Engineer: The target is a nitric oxide synthase from Pseudomonadota, possibly just one domain of it: MKLKILVGTMTSTADYVAQAIQMDCADIADDIEVLLMDGRDISVFDDPQALYLICTSTYGSGDVPDNARALYDSLDATPKFLGHVRYGVIALGDRTYLSTFAFGGKKFDERLQGLGAQRIGDVWCHDASAGTMPEELATAWCREWLALAAATAPAQTTA

The starting design is an 86-residue minibinder: SAREELERLLEELRELHARGASREEYIEVAKRIMAVFERHYGDDKRIASLRRVNSKVIYNSKLDDAEFRLNVGWLIRMVELFLARS

This is the structural model for those sequences.
Amino acid sequence: MKLKILVGTMTSTADYVAQAIQMDCADIADDIEVLLMDGRDISVFDDPQALYLICTSTYGSGDVPDNARALYDSLDATPKFLGHVRYGVIALGDRTYLSTFAFGGKKFDERLQGLGAQRIGDVWCHDASAGTMPEELATAWCREWLALAAATAPAQTTA
Amino acid sequence: SAREELERLLEELRELHARGASREEYIEVAKRIMAVFERHYGDDKRIASLRRVNSKVIYNSKLDDAEFRLNVGWLIRMVELFLARS
Repeated sequence: MKLKILVGTMTSTADYVAQAIQMDCADIADDIEVLLMDGRDISVFDDPQALYLICTSTYGSGDVPDNARALYDSLDATPKFLGHVRYGVIALGDRTYLSTFAFGGKKFDERLQGLGAQRIGDVWCHDASAGTMPEELATAWCREWLALAAATAPAQTTA
Repeated sequence: SAREELERLLEELRELHARGASREEYIEVAKRIMAVFERHYGDDKRIASLRRVNSKVIYNSKLDDAEFRLNVGWLIRMVELFLARS
């Protein structure tokens, strides 16, 4: 099972969460690649064999992080059908910004769904103000998410 | 063994973290941790993540004190996760 984690981050927390997932979930997925979103575009989704996990923080009052801008904009500027894409979302936020809580990840989810991509499970939101350890919760969530993806994968019926 | 060596280094790092030691002391232990990983686990795909977190502790002189302590805590946790899955 190949997993590509696409990281949008301002202060490195989303990168750390993705790194913890790569290390912790290595017994479930044989190939976990952590990719910073920097300079990427919609073509990052061209691998039909990969699951995609959006792992991103929220910047300011509900925007995507700076390093996610090029990728996010390309989903609108150079759209193509992503019906083969299976993905999940880890949306980091802070509930002191209640009206825009976790919007960085939710914005990606909205555009990917609009392009026909298939979200596996729900958008998972983490609240920075809760004082919980995000890597501990995210790794536990991701193990369940990978099991869900395996149960819903069409390619698994060919084995 | 590599596991025993990592456990000793992890305990050293925890002790330094608990008492708020100097950055130089943290960096020395972080370098020894990385050397064990490179020597024994250099081809293990999981250590790419350890390299990234460890490199911030060793090389990023622009971290303020709070950020540095946060990254040391993350290094401690990453070594713990590695040992738990090994």

Where does it sit?

Analyst: Its third and fourth helices lie against a mostly helical site, where target Tyr16, Gln19 and Met23 are bordered by acidic residues such as Asp15, Asp24 and Glu135. Every structure and binding outcome we discuss is computed, not measured.

Engineer: The first trial puts tyrosine in place of both binder Trp74, which rests against target Ser12 and Tyr16, and binder Arg77, which touches target Glu135. Would that be a gain or a loss for binding?

Analyst: A predicted loss. No reliable pose emerges, and neither substitution can be blamed separately.

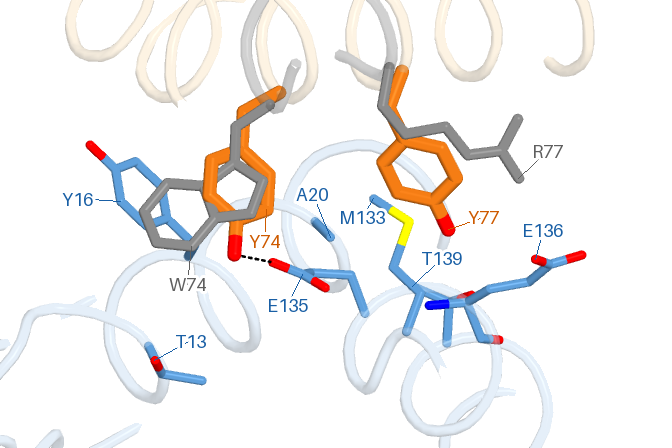
Tyrosines (orange) replace binder Trp74 and Arg77 (gray), with target residues including Tyr16 and Glu135 in blue. Throughout, dashed lines are the polar contacts of just the one model drawn; a bond that most other predictions lack is treated as absent in the text.

Engineer: Take proline in place of binder Lys45, whose backbone hydrogen-bonds to target Gln22, plus arginine in place of binder Trp74. True or false: this would favor binding.

Analyst: False; it is predicted to disfavor binding strongly, with no dependable pose. Proline lacks a backbone amide hydrogen and may disturb the local structure, but its effect is not isolated.

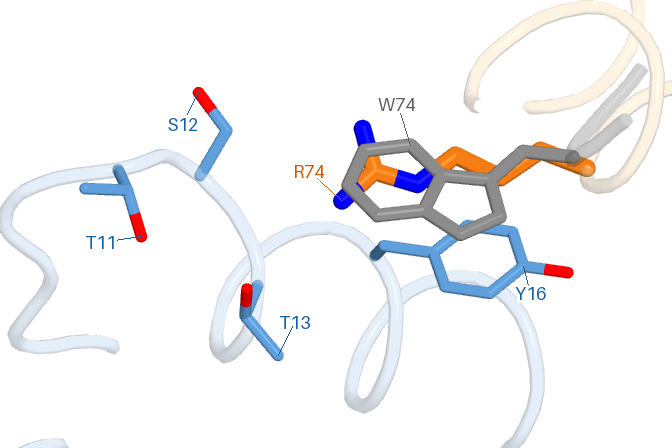
Arginine replaces binder Trp74 near target Ser12, Thr13 and Tyr16.

Engineer: Binder Arg46 lies against target Met23 and Ala26. In which direction does valine in its place push binding?

Analyst: Downward, in the prediction. The binder's placement is uncertain, but valine may be too short to cover that patch, and it suits helices less well.

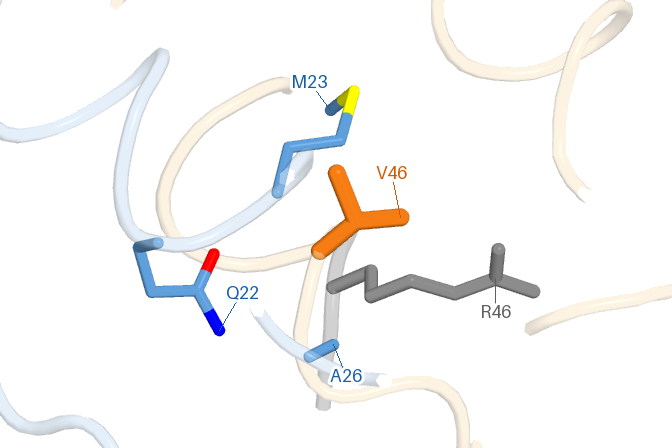
Valine replaces binder Arg46, overlaid on the earlier pose beside target Gln22, Met23 and Ala26.

Engineer: Binder Leu81 also touches target Met23. Does histidine in its place improve the fit?

Analyst: No, modelled binding worsens, without a settled pose. A polar, mostly neutral ring may give up hydrophobic contact and offer little in return.

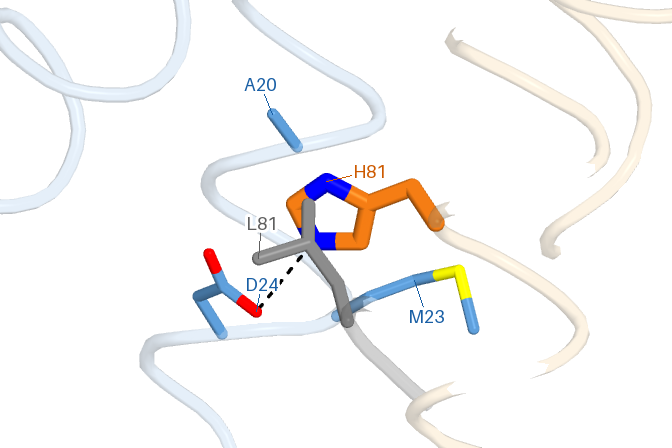
Histidine replaces binder Leu81 near target Ala20, Met23 and Asp24.

Engineer: Binder Ser49 hydrogen-bonds to target Gln19 and Gln22. Would isoleucine in its place be a gain or a loss?

Analyst: A computed loss. The geometry is unresolved, though isoleucine removes the hydroxyl and probably crowds a close approach to the target.

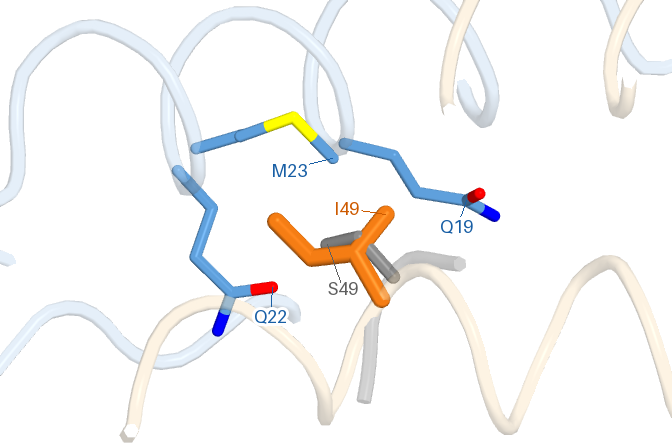
Isoleucine replaces binder Ser49 near target Gln19, Gln22 and Met23.

Engineer: True or false: tyrosine in place of binder Leu81, against target Met23, would favor binding.

Analyst: False; predicted binding weakens, and no clear pose forms. The ring may be too bulky here. The starting design remains the current lead.

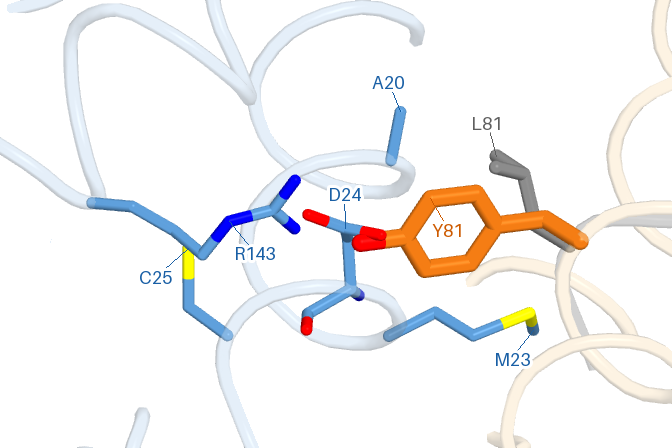
Tyrosine replaces binder Leu81, overlaid on the earlier pose near target Met23, Asp24 and Arg143.

Engineer: Now take arginine in place of that same Leu81, with methionine in place of binder Lys56, which hydrogen-bonds to target Ser12. Which way does binding move?

Analyst: Upward, as modelled, and both substitutions enter the current lead. Arg81 forms salt bridges with target Asp24 and Glu136, while Met56 only grazes target Ser12. Binder Val53 also gains contact with target Gln19. Pairing a positive charge with the acidic border is a plausible reason, though the two substitutions cannot be separated.

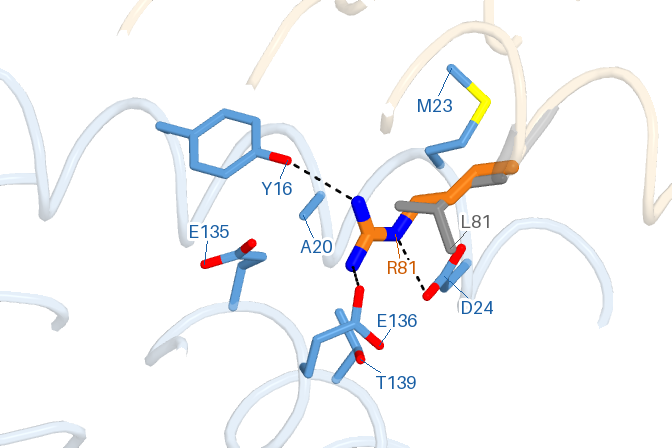
Arginine replaces binder Leu81 near target Met23, Asp24 and Glu136.

Engineer: Binder Trp74 now lies against target Ser12, Thr13 and Tyr16. Does arginine in its place, by itself, improve complementarity?

Analyst: Yes, predicted binding improves, and the substitution is kept. Arg74 stays against target Tyr16 and hydrogen-bonds to Ser12 and Thr13, so it probably suits this polar edge better. That casts suspicion on proline in the earlier pairing, although the surrounding design also differs.

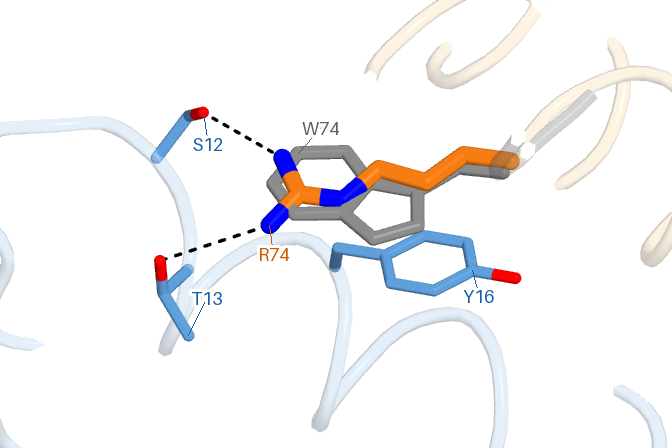
Arginine replaces binder Trp74 beside target Ser12, Thr13 and Tyr16.

Engineer: Binder Met78 touches target Tyr16, Gln19 and Met23, and binder Arg85 forms a salt bridge with target Asp24. Would valine in place of Met78, with methionine in place of Arg85, be a gain or a loss?

Analyst: A large predicted loss, with no trustworthy pose. Valine may leave a central gap, and methionine cannot form the salt bridge. Either or both could be responsible.

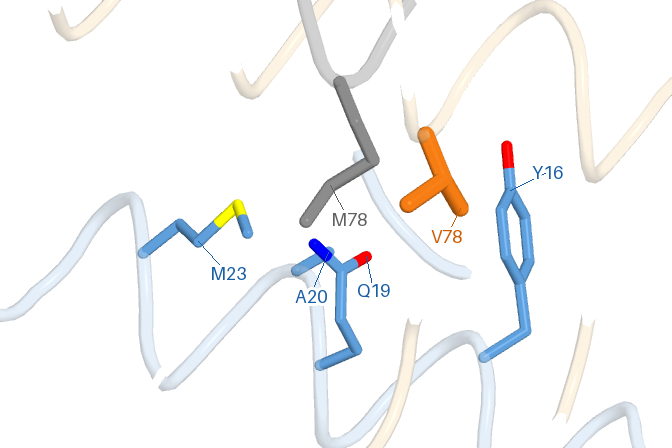
Valine replaces binder Met78 near target Tyr16, Gln19, Ala20 and Met23.

Engineer: Binder Arg81 pairs with target Asp24 and Glu136, and binder Arg85 shares that aspartate. True or false: tyrosine in place of Arg81, with lysine in place of Arg85, would favor binding.

Analyst: False; computed binding falls sharply, and the placement is uncertain. Tyrosine removes a charge facing the acids, while lysine keeps its charge but has less reach. Both may contribute.

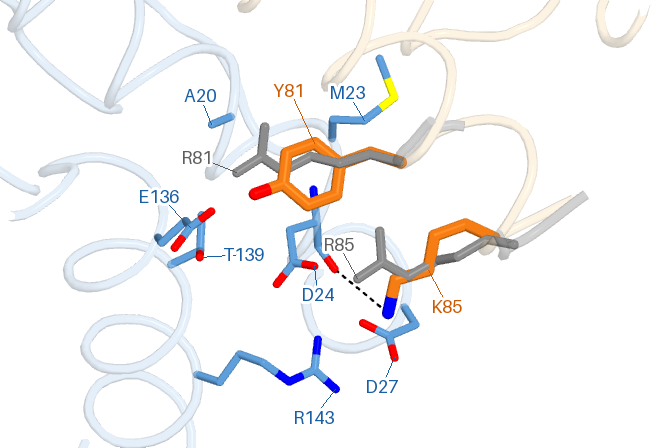
Tyrosine and lysine replace binder Arg81 and Arg85 near target Asp24, Asp27 and Glu136.

Engineer: Binder Arg74 hydrogen-bonds to target Ser12 and Thr13. In which direction does phenylalanine in its place push binding?

Analyst: Downward, by prediction. The ring touches target Ser12, Thr13 and Tyr16, but the hydrogen bonds are gone. Covering this surface seems less useful than engaging its polar groups.

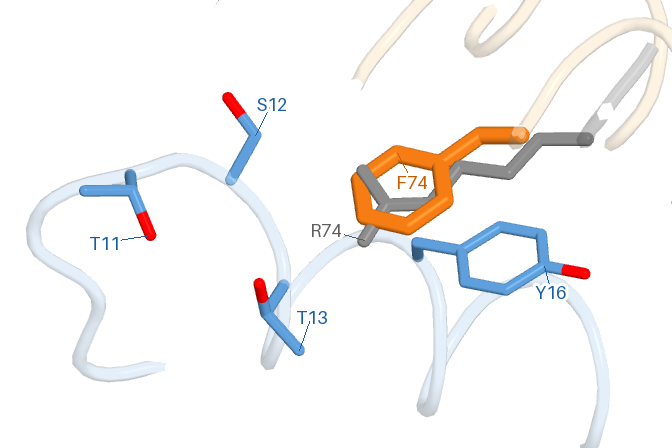
Phenylalanine replaces binder Arg74 near target Ser12, Thr13 and Tyr16.

Engineer: Binder Asn60 sits in a loop, without lasting target contact. Does glutamate in its place improve the fit?

Analyst: Yes, modelled binding improves, and Glu60 joins the current lead. It makes no consistent contact either. Elsewhere, binder Val57 meets target Tyr16, and binder Leu70 and Arg74 reach target Met133. The effect may be indirect; the contacts do not explain how it arises.

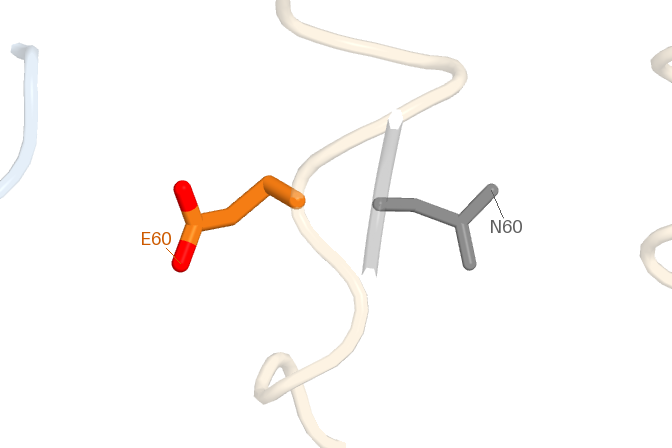
Glutamate replaces binder Asn60, with no target residue close enough to draw.

Engineer: Would asparagine in place of binder Ser49, still hydrogen-bonded to target Gln19 and Gln22, be a gain or a loss?

Analyst: A large loss is expected, and no convincing pose appears. Together with isoleucine, this suggests that extra bulk is unwelcome here even when it is polar.

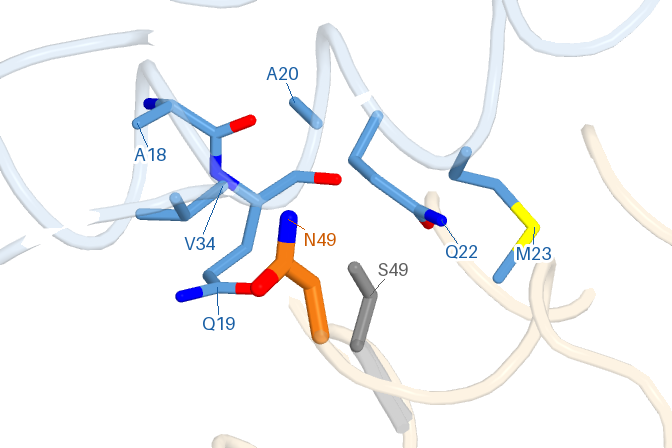
Asparagine replaces binder Ser49, overlaid on the earlier pose near target Gln19, Gln22 and Met23.

Engineer: True or false: tyrosine in place of binder Val57, which rests on target Tyr16, would favor binding.

Analyst: False; predicted binding is much weaker. Tyr57 finds no stable contact, and binder Leu70 and Arg74 leave target Met133. The larger ring probably cannot fit where valine does and unsettles its neighbors.

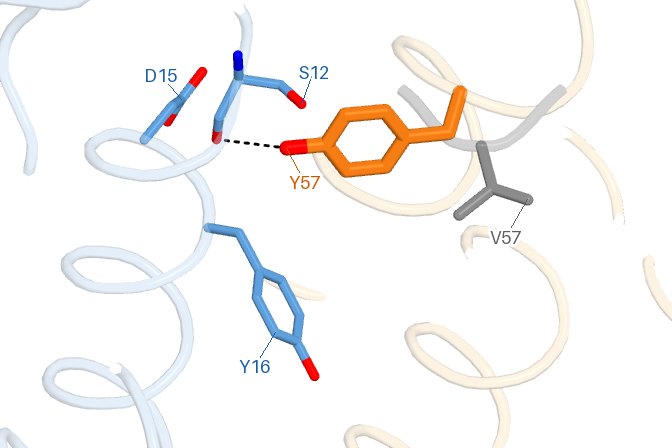
Tyrosine replaces binder Val57 near target Ser12, Asp15 and Tyr16.

Engineer: In the current lead, binder Arg74 touches target Tyr16 and Met133 and forms a salt bridge with Glu135. Which way does leucine in its place push binding?

Analyst: Steeply downward, as computed. Leu74 touches target Ser12 and Tyr16, but the pose shifts and binder Ser49 loses its hydrogen bond to target Gln19. As with phenylalanine, a nonpolar side chain apparently cannot replace arginine's polar interactions.

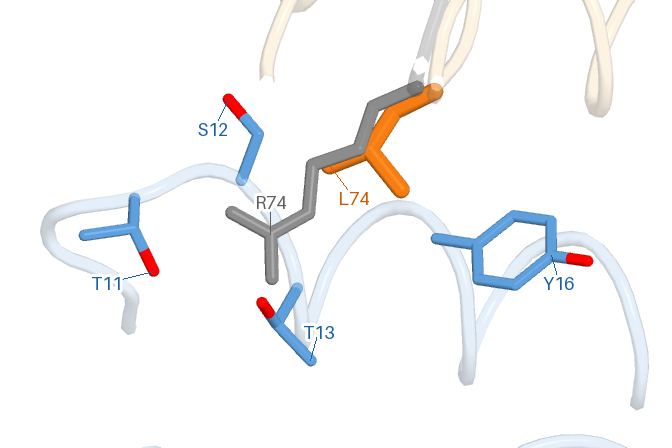
Leucine replaces binder Arg74 near target Ser12 and Tyr16, with the old binder overlaid on the new pose.

Engineer: Take tyrosine in place of binder Arg23, on the second helix without regular target contact, and threonine in place of binder Ser49, the partner of target Gln19 and Gln22. Does complementarity improve?

Analyst: No, predicted binding worsens greatly. Thr49 keeps those hydrogen bonds and touches target Met23, but binder Val57 and Leu70 lose their contacts with target Tyr16 and Met133. The added methyl may nudge the helices out of position, though Tyr23 on the binder could also matter.

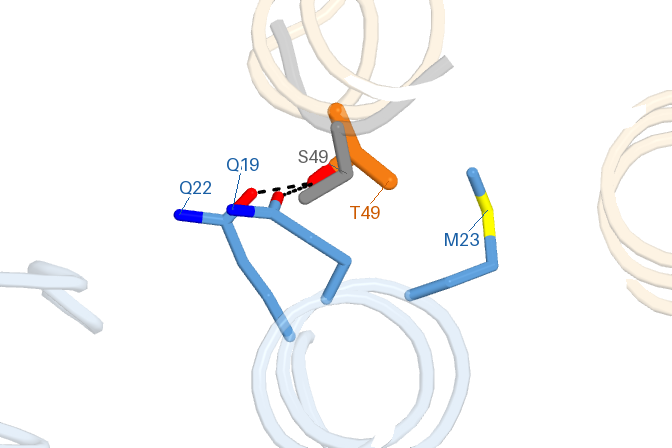
Threonine replaces binder Ser49 near target Gln19, Gln22 and Met23.

Engineer: Which design is best overall?

Analyst: The one with methionine in place of Lys56, glutamate in place of Asn60, and arginine in place of both Trp74 and Leu81. Its predicted binding is far better than the starting design's, and its interface is modelled with confidence. Its sequence is: SAREELERLLEELRELHARGASREEYIEVAKRIMAVFERHYGDDKRIASLRRVNSMVIYESKLDDAEFRLNVGRLIRMVERFLARS

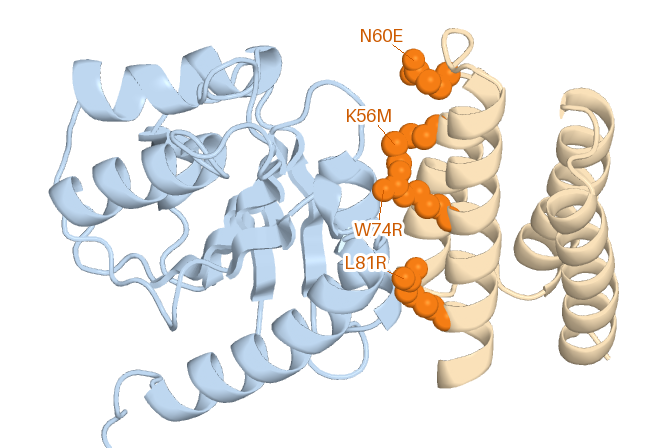
The final complex shows the target in pale blue and the binder in pale orange, with changed side chains as orange spheres.

Engineer: So what does this target want from a binder?

Analyst: The predictions favor a hydrophobic center with arginines along the acidic border. Binder Leu50, Met78 and Phe82, along with the long chain of Arg46, surround target Met23. Binder Val53, Met56 and Val57 cover target Tyr16. Between these patches, binder position 49 does best as a small serine, hydrogen-bonding to target Gln19 and Gln22.

Around them, binder Arg52 pairs with target Asp15, binder Arg74 with target Glu135, binder Arg77 and Arg81 with target Glu136, and binder Arg85 with target Asp24 and Asp27. Position 74 has the clearest support, because single substitutions isolate it. Glutamate at binder position 60 is also favored, for unclear reasons.

On the binder, the predictions argue against enlarging Ser49, shortening Arg46 to valine, putting rings at 57 or 81, or making 74 nonpolar. Proline at 45, valine at 78 and replacing Arg77 or Arg85 also look risky, though that evidence comes only from paired substitutions.